Client: How does an antibody grip a surface crowded with negative charge? My target is a phage protein from Gammaproteobacteria.

Target: MTDQQDDFMTEETLIETVKNQIEDGSPVAVKETLMRLVMTGNPREDAIEMMACALAVEVFDVMKNGAEFNQKRYKENLESLPDMSFMGDE

Starting Fv, with heavy chain (HC, or VH) and light chain (LC, or VL) each numbered sequentially: VH: EVQLVESGGGLVQPGRSLRLSCAASGFTVSDSSMHWVRQVPGKGLEWVSGIERLTRYTGYVKSVKGRFTISRDNAKNSLYLQMNSLRAEDTALYYCVKLEFLLDSSDYSSSWGQGTLVTVSS VL: DIQMTQSPSTLSASVGDRVTITCRASQSISNSLAWYQQKPGKAPKFLIYKASKLQRGTPSRFSGSGDGTEFSLTISSLQPDDFATYYCLEYYIYPLTFGQGTKVEIK

A model of the two together, with the target as the first chain:
């Protein structure tokens, strides 16, 4: 029997990473997504949490599957918000 | 007021199972990241398991992976730790913990229960 | 997994002393470090998060510093209420890891 997942970034770290991306302005899609979500009626805190979920998809692939961070997928998932279907079932 | 009340501890033989419960009040368990932390009497703190609010990720310390399962029941506003194949080294006081370090809360970013004692002895 | 090495294990001090406790992480944890205080028979009490931010209710004589791998907790003027065991906690990645603890005792 193989072990299950070993490591994963905490929720606090994911949220802080998104906040740093917003402050840095990189990738551009993060700041653009924040502005769009706030303008369409989502509180800033909720918008950041949704973006942290999009980030989590990439972090999971990197940490569990050894993948490279997929910038294109990250951008596409950010642009889909508030649609969260990229999280999958559950 | 946030309250966390653990139960389900006791004396058991090695290889047996226990299920710890944590009843929460003053907040909704699904709105917070929830954890189990244990402490052997006279020793330090050890994080055991956690379940994330947003990603629903579940994590475990290496020594309990495959034996322990964290879960929550939102209808009962409760957190659980199913502990299978218990070993003497699992003997400890088990705390239920609410951890929130980054959210805008005017009150407590970390709340602990009183603990429930698990003793694993032949 | 991240290892947290806390020192010293025990520290003897008098009321009024300045005390410093350190934690070292085996890899960078940015500023994702918390400090807890624990007295016998009680659950730990949360003091500091993000390495240096005081939790509401933490006395101003407590301060935290550090970033990356080296962190410290300083009590500027030790009070009778401060004799306790102190723990650092990294919350950067799972599994979460506590330091071994530092017991601050009366000299």
């Amino acid at each position: 029997m193989t072990d299950q997942q070993d490591d994963f970034m905490t929720e606090e770290t994911l949220i802080e990473t998104v906040k740093n991306q917003i402050e840095d302005g990189s990738p551009v899609a993060v700041k653009e997504t924040l502005m769009r979500l706030v303008m369409t009626g989502n509180p800033r805190e909720d918008a950041i949490e949704m973006m942290a979920c999009a980030l989590a998809v990439e972090v999971f692939d990197v940490m569990k599957n050894g993948a490279e961070f997929n910038q294109k997928r990250y951008k596409e998932n950010l642009e889909s918000l508030p649609d969260m279907s990229f999280m999958g079932d559950e | 007021e946030v309250q966390l009340v653990e139960s389900g501890g006791g004396l058991v033989q090695p290889g047996r199972s226990l299920r710890l419960s944590c009843a929460a009040s003053g907040f909704t368990v699904s709105d917070s990241s929830m954890h189990w932390v244990r402490q052997v009497p006279g020793k330090g703190l050890e994080w055991v398991s956690g379940i994330e609010r947003l990603t629903r990720y579940t994590g475990y310390v290496k020594s309990v992976k495959g034996r322990f399962t964290i879960s929550r029941d939102n209808a009962k506003n409760s957190l659980y730790l199913q502990m299978n194949s218990l070993r003497a080294e699992d003997t400890a006081l088990y705390y239920c913990v609410k951890l929130e370090f980054l959210l805008d809360s005017s009150d407590y970013s970390s709340s602990w229960g009183q603990g429930t004692l698990v003793t694993v002895s032949s | 997994d991240i290892q947290m090495t806390q020192s010293p294990s025990t520290l003897s001090a008098s009321v009024g002393d300045r005390v410093t406790i350190t934690c070292r992480a085996s890899q960078s944890i940015s500023n994702s470090l918390a400090w807890y205080q624990q007295k016998p028979g009680k659950a730990p009490k949360f003091l500091i998060y993000k390495a240096s931010k005081l939790q509401r209710g933490t006395p101003s004589r407590f301060s935290g510093s550090g970033d990356g791998t080296e962190f410290s907790l300083t009590i500027s003027s030790l009070q009778p209420d401060d004799f306790a065991t102190y723990y650092c906690l990294e919350y950067y990645i799972y599994p979460l890891t506590f330091g071994q603890g530092t017991k601050v005792e009366i000299k």

Consultant: Burying carboxylates costs them their water, so they need new partners. The starting Fv meets a target loop around F8 and T10, and helices bearing E11, E12, E16, E45 and E49. All structures and binding effects here are predictions from modeling, not measurements.

Client: What about Y to E at LC position 92, in CDR-L3?

Consultant: It is predicted to impair binding severely, so the starting design remains the current lead. The tyrosine rests against target T13, while its backbone hydrogen-bonds to T10 and T13. The mutant has no reliable pose; losing the ring and adding an acid near an acidic surface may both matter.

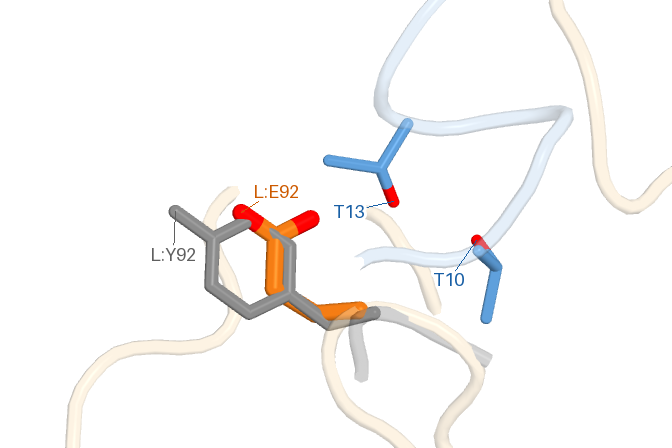
LC Y to E at position 92, overlaid on the earlier pose near target T10 and T13, with the old side chain gray, the new orange and the target blue. Each close-up shows one of several predicted models, with close polar atoms joined by dashes; a bond that most other predictions lack is treated as absent in the text.

Client: And L to F at HC position 102, with Y to N at LC position 94?

Consultant: The calculation is indifferent, so neither is kept. HC F102 lies against target E11 and E12, where leucine only grazed the surface. LC N94 keeps the backbone bond to F8 and adds another, but loses packing on T10, and HC R53 loses its E11 salt bridge. These may cancel.

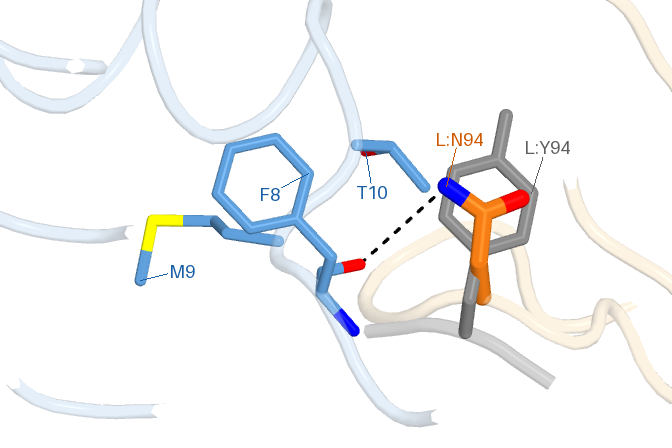
LC Y to N at position 94, with target F8, M9 and T10.

Client: L to R at HC position 99, in CDR-H3?

Consultant: This is expected to help, and it becomes the current lead. Leucine made no lasting contact, whereas arginine forms a salt bridge with target E12, plausibly offsetting the cost of burying that acid. HC L54 also reaches C53, and HC F101 reaches I15.

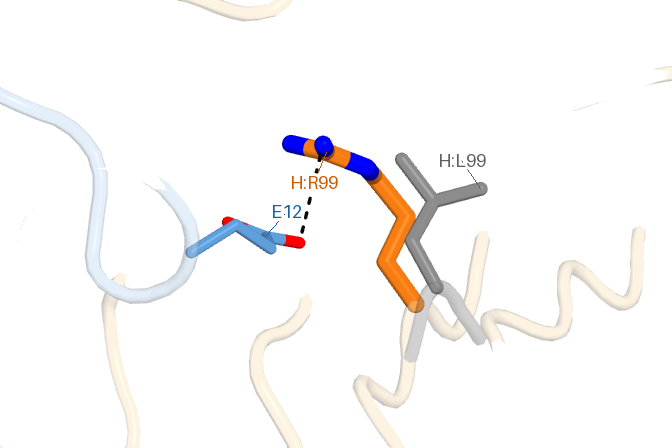
HC L to R at position 99, with target E12.

Client: D to L at HC position 104, in the same loop?

Consultant: Predicted binding hardly moves, and the change is dropped. Leucine still touches target E45 and removes the clash of like charges, but offers that acid no partner. HC L103 meanwhile trades E49 for K19.

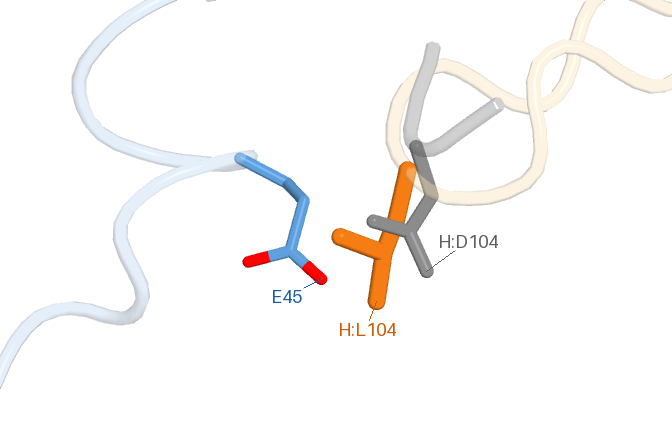
HC D to L at position 104, with target E45.

Client: Suppose HC takes S to F at position 33, L to S at 54 and Y to L at 57, while LC takes I to Y at 93?

Consultant: The calculation strongly disfavors that mutant, so it is discarded. In the current lead, HC L54 nestles among target E11, I15, E49 and C53, HC Y57 and LC I93 touch F8, and HC S33 skims E11. No dependable pose emerges, and no single change can be blamed.

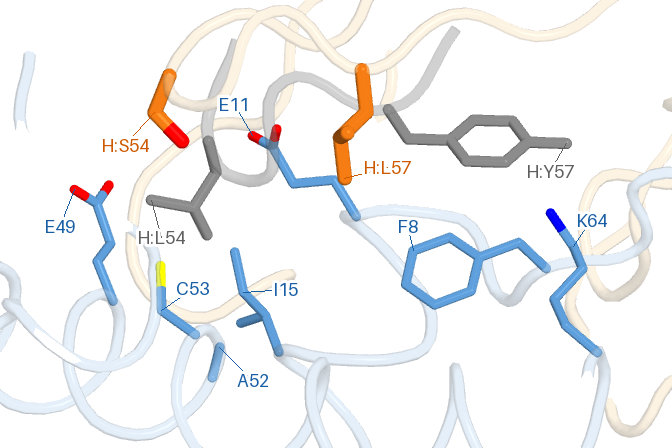
HC L to S at position 54 and Y to L at 57, overlaid on the earlier pose near target F8, E11, I15, E49 and C53.

Client: L to F at HC position 54, in CDR-H2, with L to M at LC position 96?

Consultant: Together they are expected to hurt, and both are left out. HC F54 extends leucine's contacts to target A52, and LC M96 settles against T10, but HC R53 loses its E11 salt bridge. The larger ring may disturb its neighbors, though its effect isn't isolated.

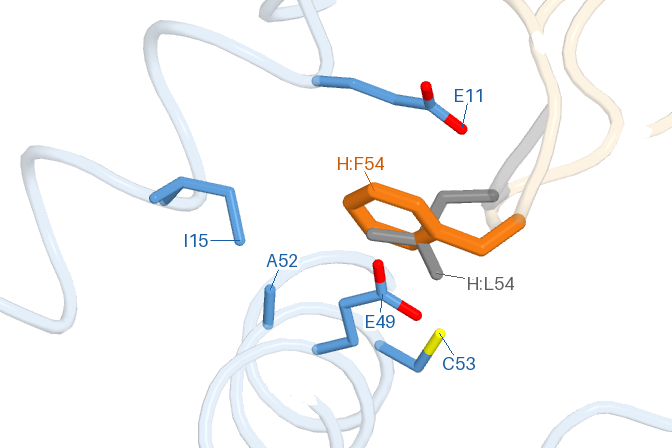
HC L to F at position 54, with target E11, I15, E49, A52 and C53.

Client: S to T at HC position 106?

Consultant: No real difference is predicted, so serine stays. Neither side chain holds a steady target contact in these models. Elsewhere, a new salt bridge from HC R56 to E90 brings no evident benefit.

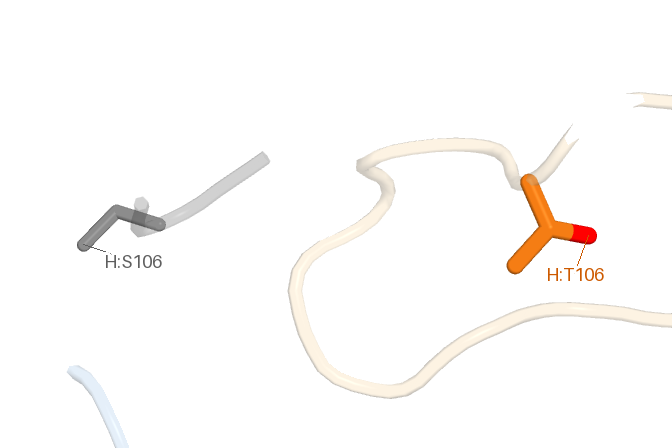
HC S to T at position 106, with the old binder overlaid on the new pose and no target residue close enough to draw.

Client: L to V at HC position 103, plus D to R at 104?

Consultant: This pair is predicted to boost binding and joins the current lead. HC V103 keeps the packing on target I15, E45, I48 and E49, while HC R104 turns repulsion from E45 into a salt bridge. Both backbones now bond to K19, and HC S106 bonds to E16. Since leucine at 104 was neutral, positive charge may matter, but valine could share the credit.

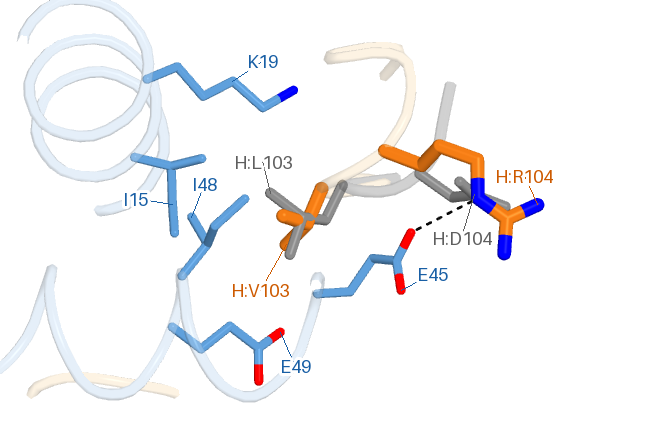
HC L to V at position 103 and D to R at 104, with target I15, K19, E45, I48 and E49.

Client: Y to H at LC position 91?

Consultant: It comes out about even in the calculation and isn't adopted. Histidine keeps the backbone bond to target T10 and replaces packing on E12 with a hydrogen bond. Losing the LC K50 salt bridge to E16, and LC I93's contact with F8, may offset that.

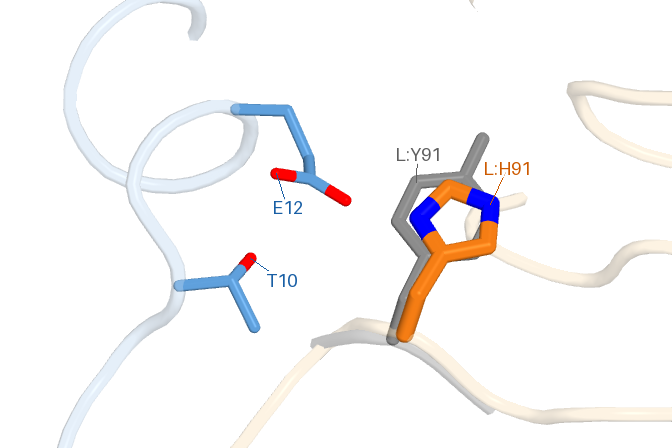
LC Y to H at position 91, with target T10 and E12.

Client: L to F at HC position 54, this time with Y to G at LC position 92?

Consultant: That mutant is predicted to diminish binding, so the current lead stands. HC F54 again reaches target A52, but HC S33 loses its bond to E11. LC G92 preserves the backbone bonds while giving up packing on T13, so the missing ring may contribute.

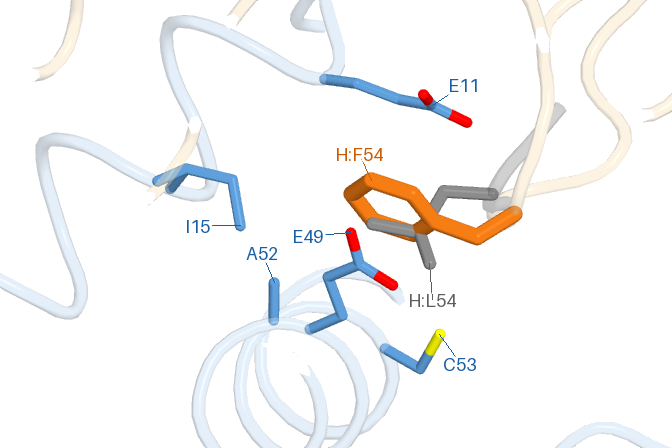
HC L to F at position 54, with target E11, I15, E49, A52 and C53.

Client: S to T at HC position 33, in CDR-H1, with Y to L at HC position 108?

Consultant: The calculation favors these, and both carry forward. HC T33 retains the hydroxyl bond to target E11. HC L108 sits against E12, which tyrosine scarcely reached, and HC L54 regains I15. A snugger fit is a plausible reason, though the changes aren't separated.

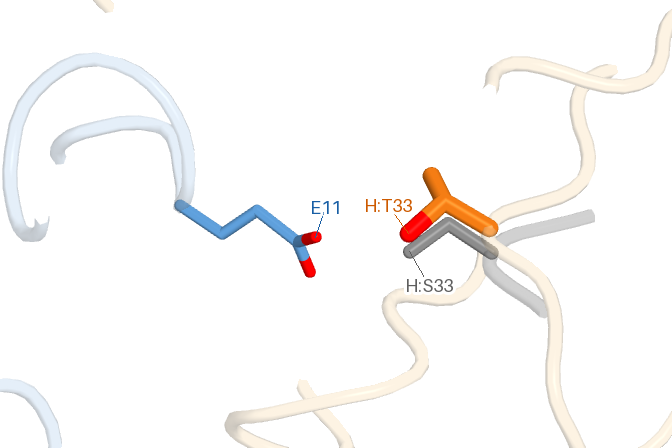
HC S to T at position 33, with target E11.

Client: Y to D at HC position 57, with R to S at HC position 104?

Consultant: Binding is predicted to be impaired, so neither is retained. HC D57 still touches target F8 but loses the bond to the D6 backbone, and HC S104 gives up the E45 salt bridge. Making the binder more negative probably suits this site poorly.

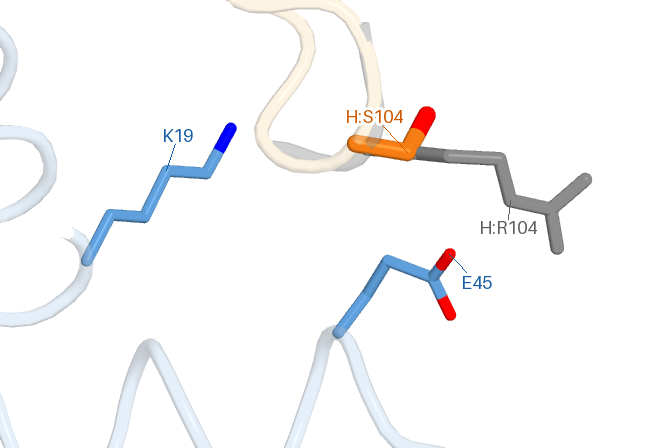
HC R to S at position 104, with target K19 and E45.

Client: R to P at HC position 99?

Consultant: Proline is expected to hurt, so arginine stays. The salt bridge to target E12 disappears, and HC F101 loses E12 and I15. HC R104 gains salt bridges to D46 and E49, apparently without compensating. This supports pairing E12, although proline may also distort the loop.

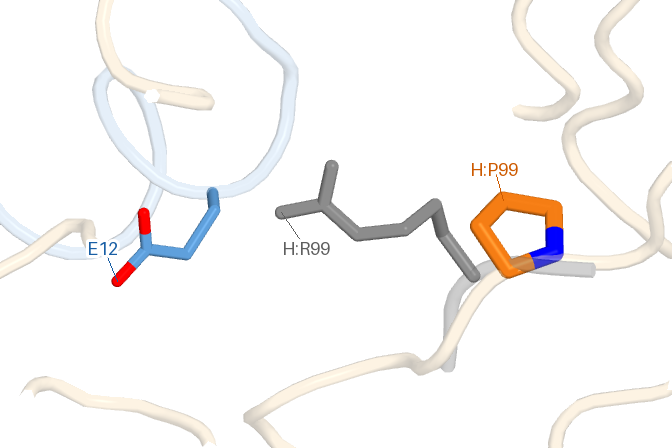
HC R to P at position 99, with target E12.

Client: What if HC takes L to I at position 54, F to L at 101 and S to L at 106, with Y to H at LC position 91?

Consultant: The set is predicted to improve binding and becomes the current lead. HC I54 keeps target E11, I15 and E49 but releases C53, while HC L101 shifts from E16 toward E11. HC L106 exchanges hydrogen bonds for packing on I15, E16 and K19, and LC H91 bonds to E12. Histidine alone was neutral earlier, so aliphatic packing around I15 may be responsible.

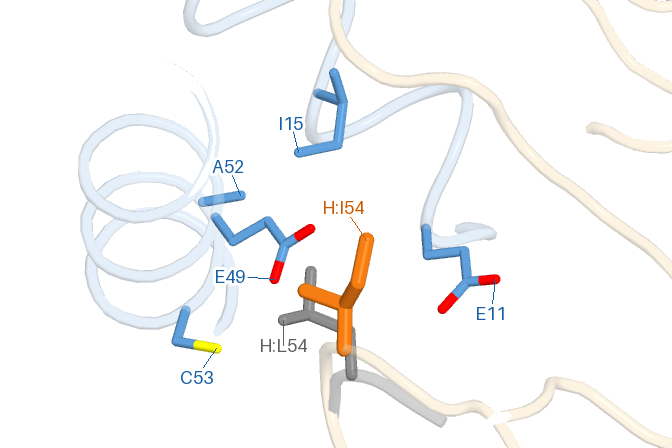
HC L to I at position 54, with target E11, I15, E49, A52 and C53.

Client: Y to W at HC position 57?

Consultant: Tryptophan is disfavored by the calculation and set aside. Both rings lie against target F8, but HC R53 loses its backbone bond to E11 and LC Y92 loses M9. The extra bulk may nudge the interface out of place.

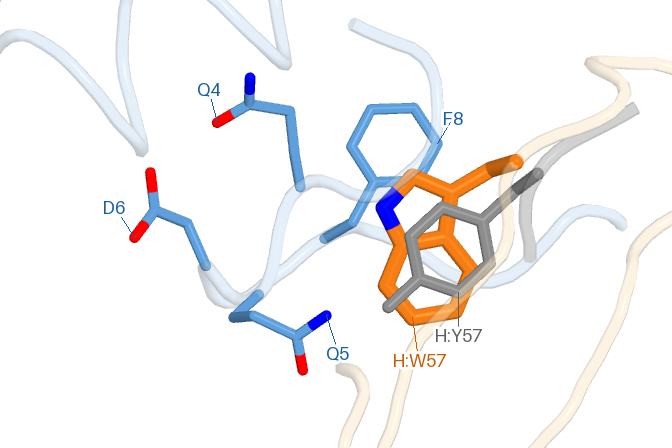
HC Y to W at position 57, with target Q4, Q5, D6 and F8.

Client: Y to I at HC position 57, with L to M at HC position 101?

Consultant: These are expected to hurt badly, and the current lead holds. HC I57 still meets target F8, and HC M101 still covers E11, E12 and I15. HC T33 loses packing on E11 and HC I54 trades I15 for C53, but the contacts don't explain so large a drop.

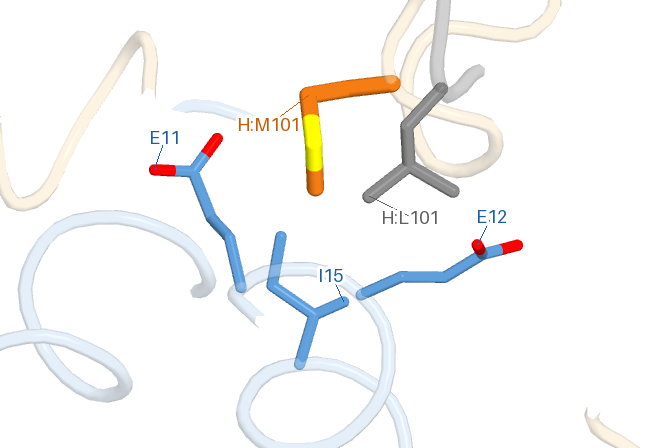
HC L to M at position 101, with target E11, E12 and I15.

Client: R to S at HC position 56, with L to S at HC position 106?

Consultant: The pair is predicted to diminish binding and is not kept. HC R56 only brushed target M87, and serine makes no stable contact. HC S106 bonds to E16 and K19 but abandons I15. Lost nonpolar cover or lost positive charge could be the cause.

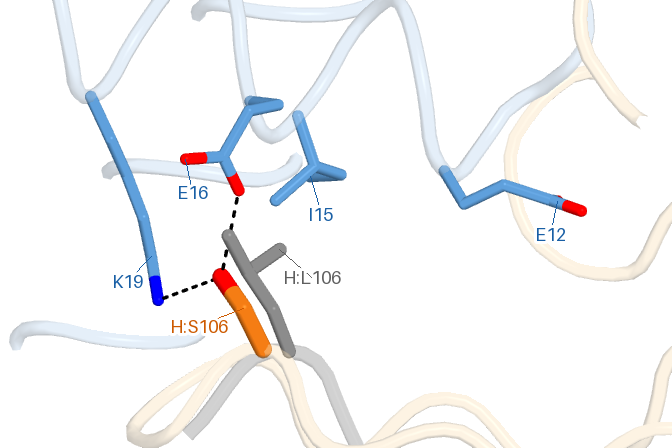
HC L to S at position 106, with target E12, I15, E16 and K19.

Client: And on HC, E to K at position 52, Y to I at 57 and L to R at 101, with K to N at LC position 50?

Consultant: The calculation disfavors this heavily, so it is rejected. No trustworthy pose remains to inspect. In the current lead, HC E52 bonds to the target E11 backbone despite the nearby acids, HC Y57 meets F8, HC L101 covers I15, and LC K50 pairs with E16. Added positive charge apparently cannot make up for disturbing these together.

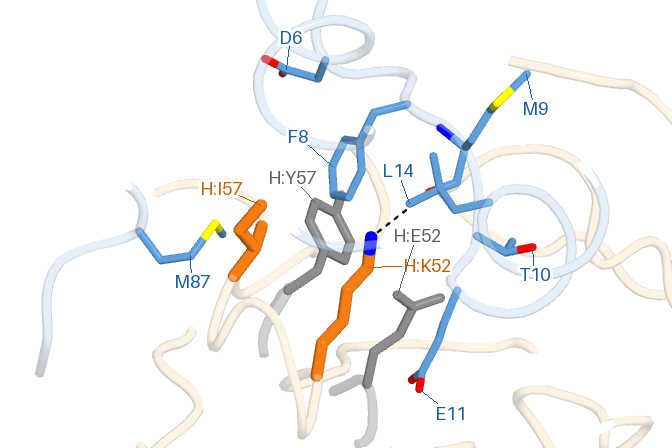
HC E to K at position 52 and Y to I at 57, overlaid on the earlier pose near target F8, T10 and E11.

Client: Which design comes out best?

Consultant: The current lead, which is predicted to bind far better than the start and has a confidently modeled interface. It carries HC T33, I54, R99, L101, V103, R104, L106 and L108, plus LC H91.

Final design: VH: EVQLVESGGGLVQPGRSLRLSCAASGFTVSDSTMHWVRQVPGKGLEWVSGIERITRYTGYVKSVKGRFTISRDNAKNSLYLQMNSLRAEDTALYYCVKRELLVRSLDLSSSWGQGTLVTVSS VL: DIQMTQSPSTLSASVGDRVTITCRASQSISNSLAWYQQKPGKAPKFLIYKASKLQRGTPSRFSGSGDGTEFSLTISSLQPDDFATYYCLEHYIYPLTFGQGTKVEIK

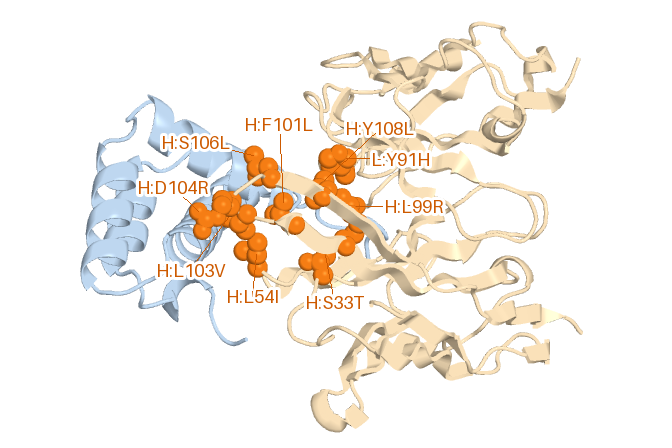
The final complex, with the target pale blue, the binder pale orange and side chains that differ from the start as orange spheres.

Client: So what does this target want?

Consultant: The predictions favor well-placed partners for its acids: HC R99 and LC H91 for E12, HC T33 for E11, HC R53 for E49 and LC K50 for E16. HC R104 is favored near E45, though that salt bridge is absent from the final model. Around target I15, they favor aliphatic side chains at HC 54, 101, 103 and 106, mostly judged in combination. Along the target's loop, keep HC Y57 against F8, and LC Y92 and Y94 with their backbone bonds to T10 and F8.

The predictions argue against an acid at LC 92, proline at HC 99 and, less directly, phenylalanine at HC 54. Every mutant replacing HC Y57 is disfavored, though only tryptophan is tested alone. Avoid adding bulk or positive charge without regard to the contacts it displaces.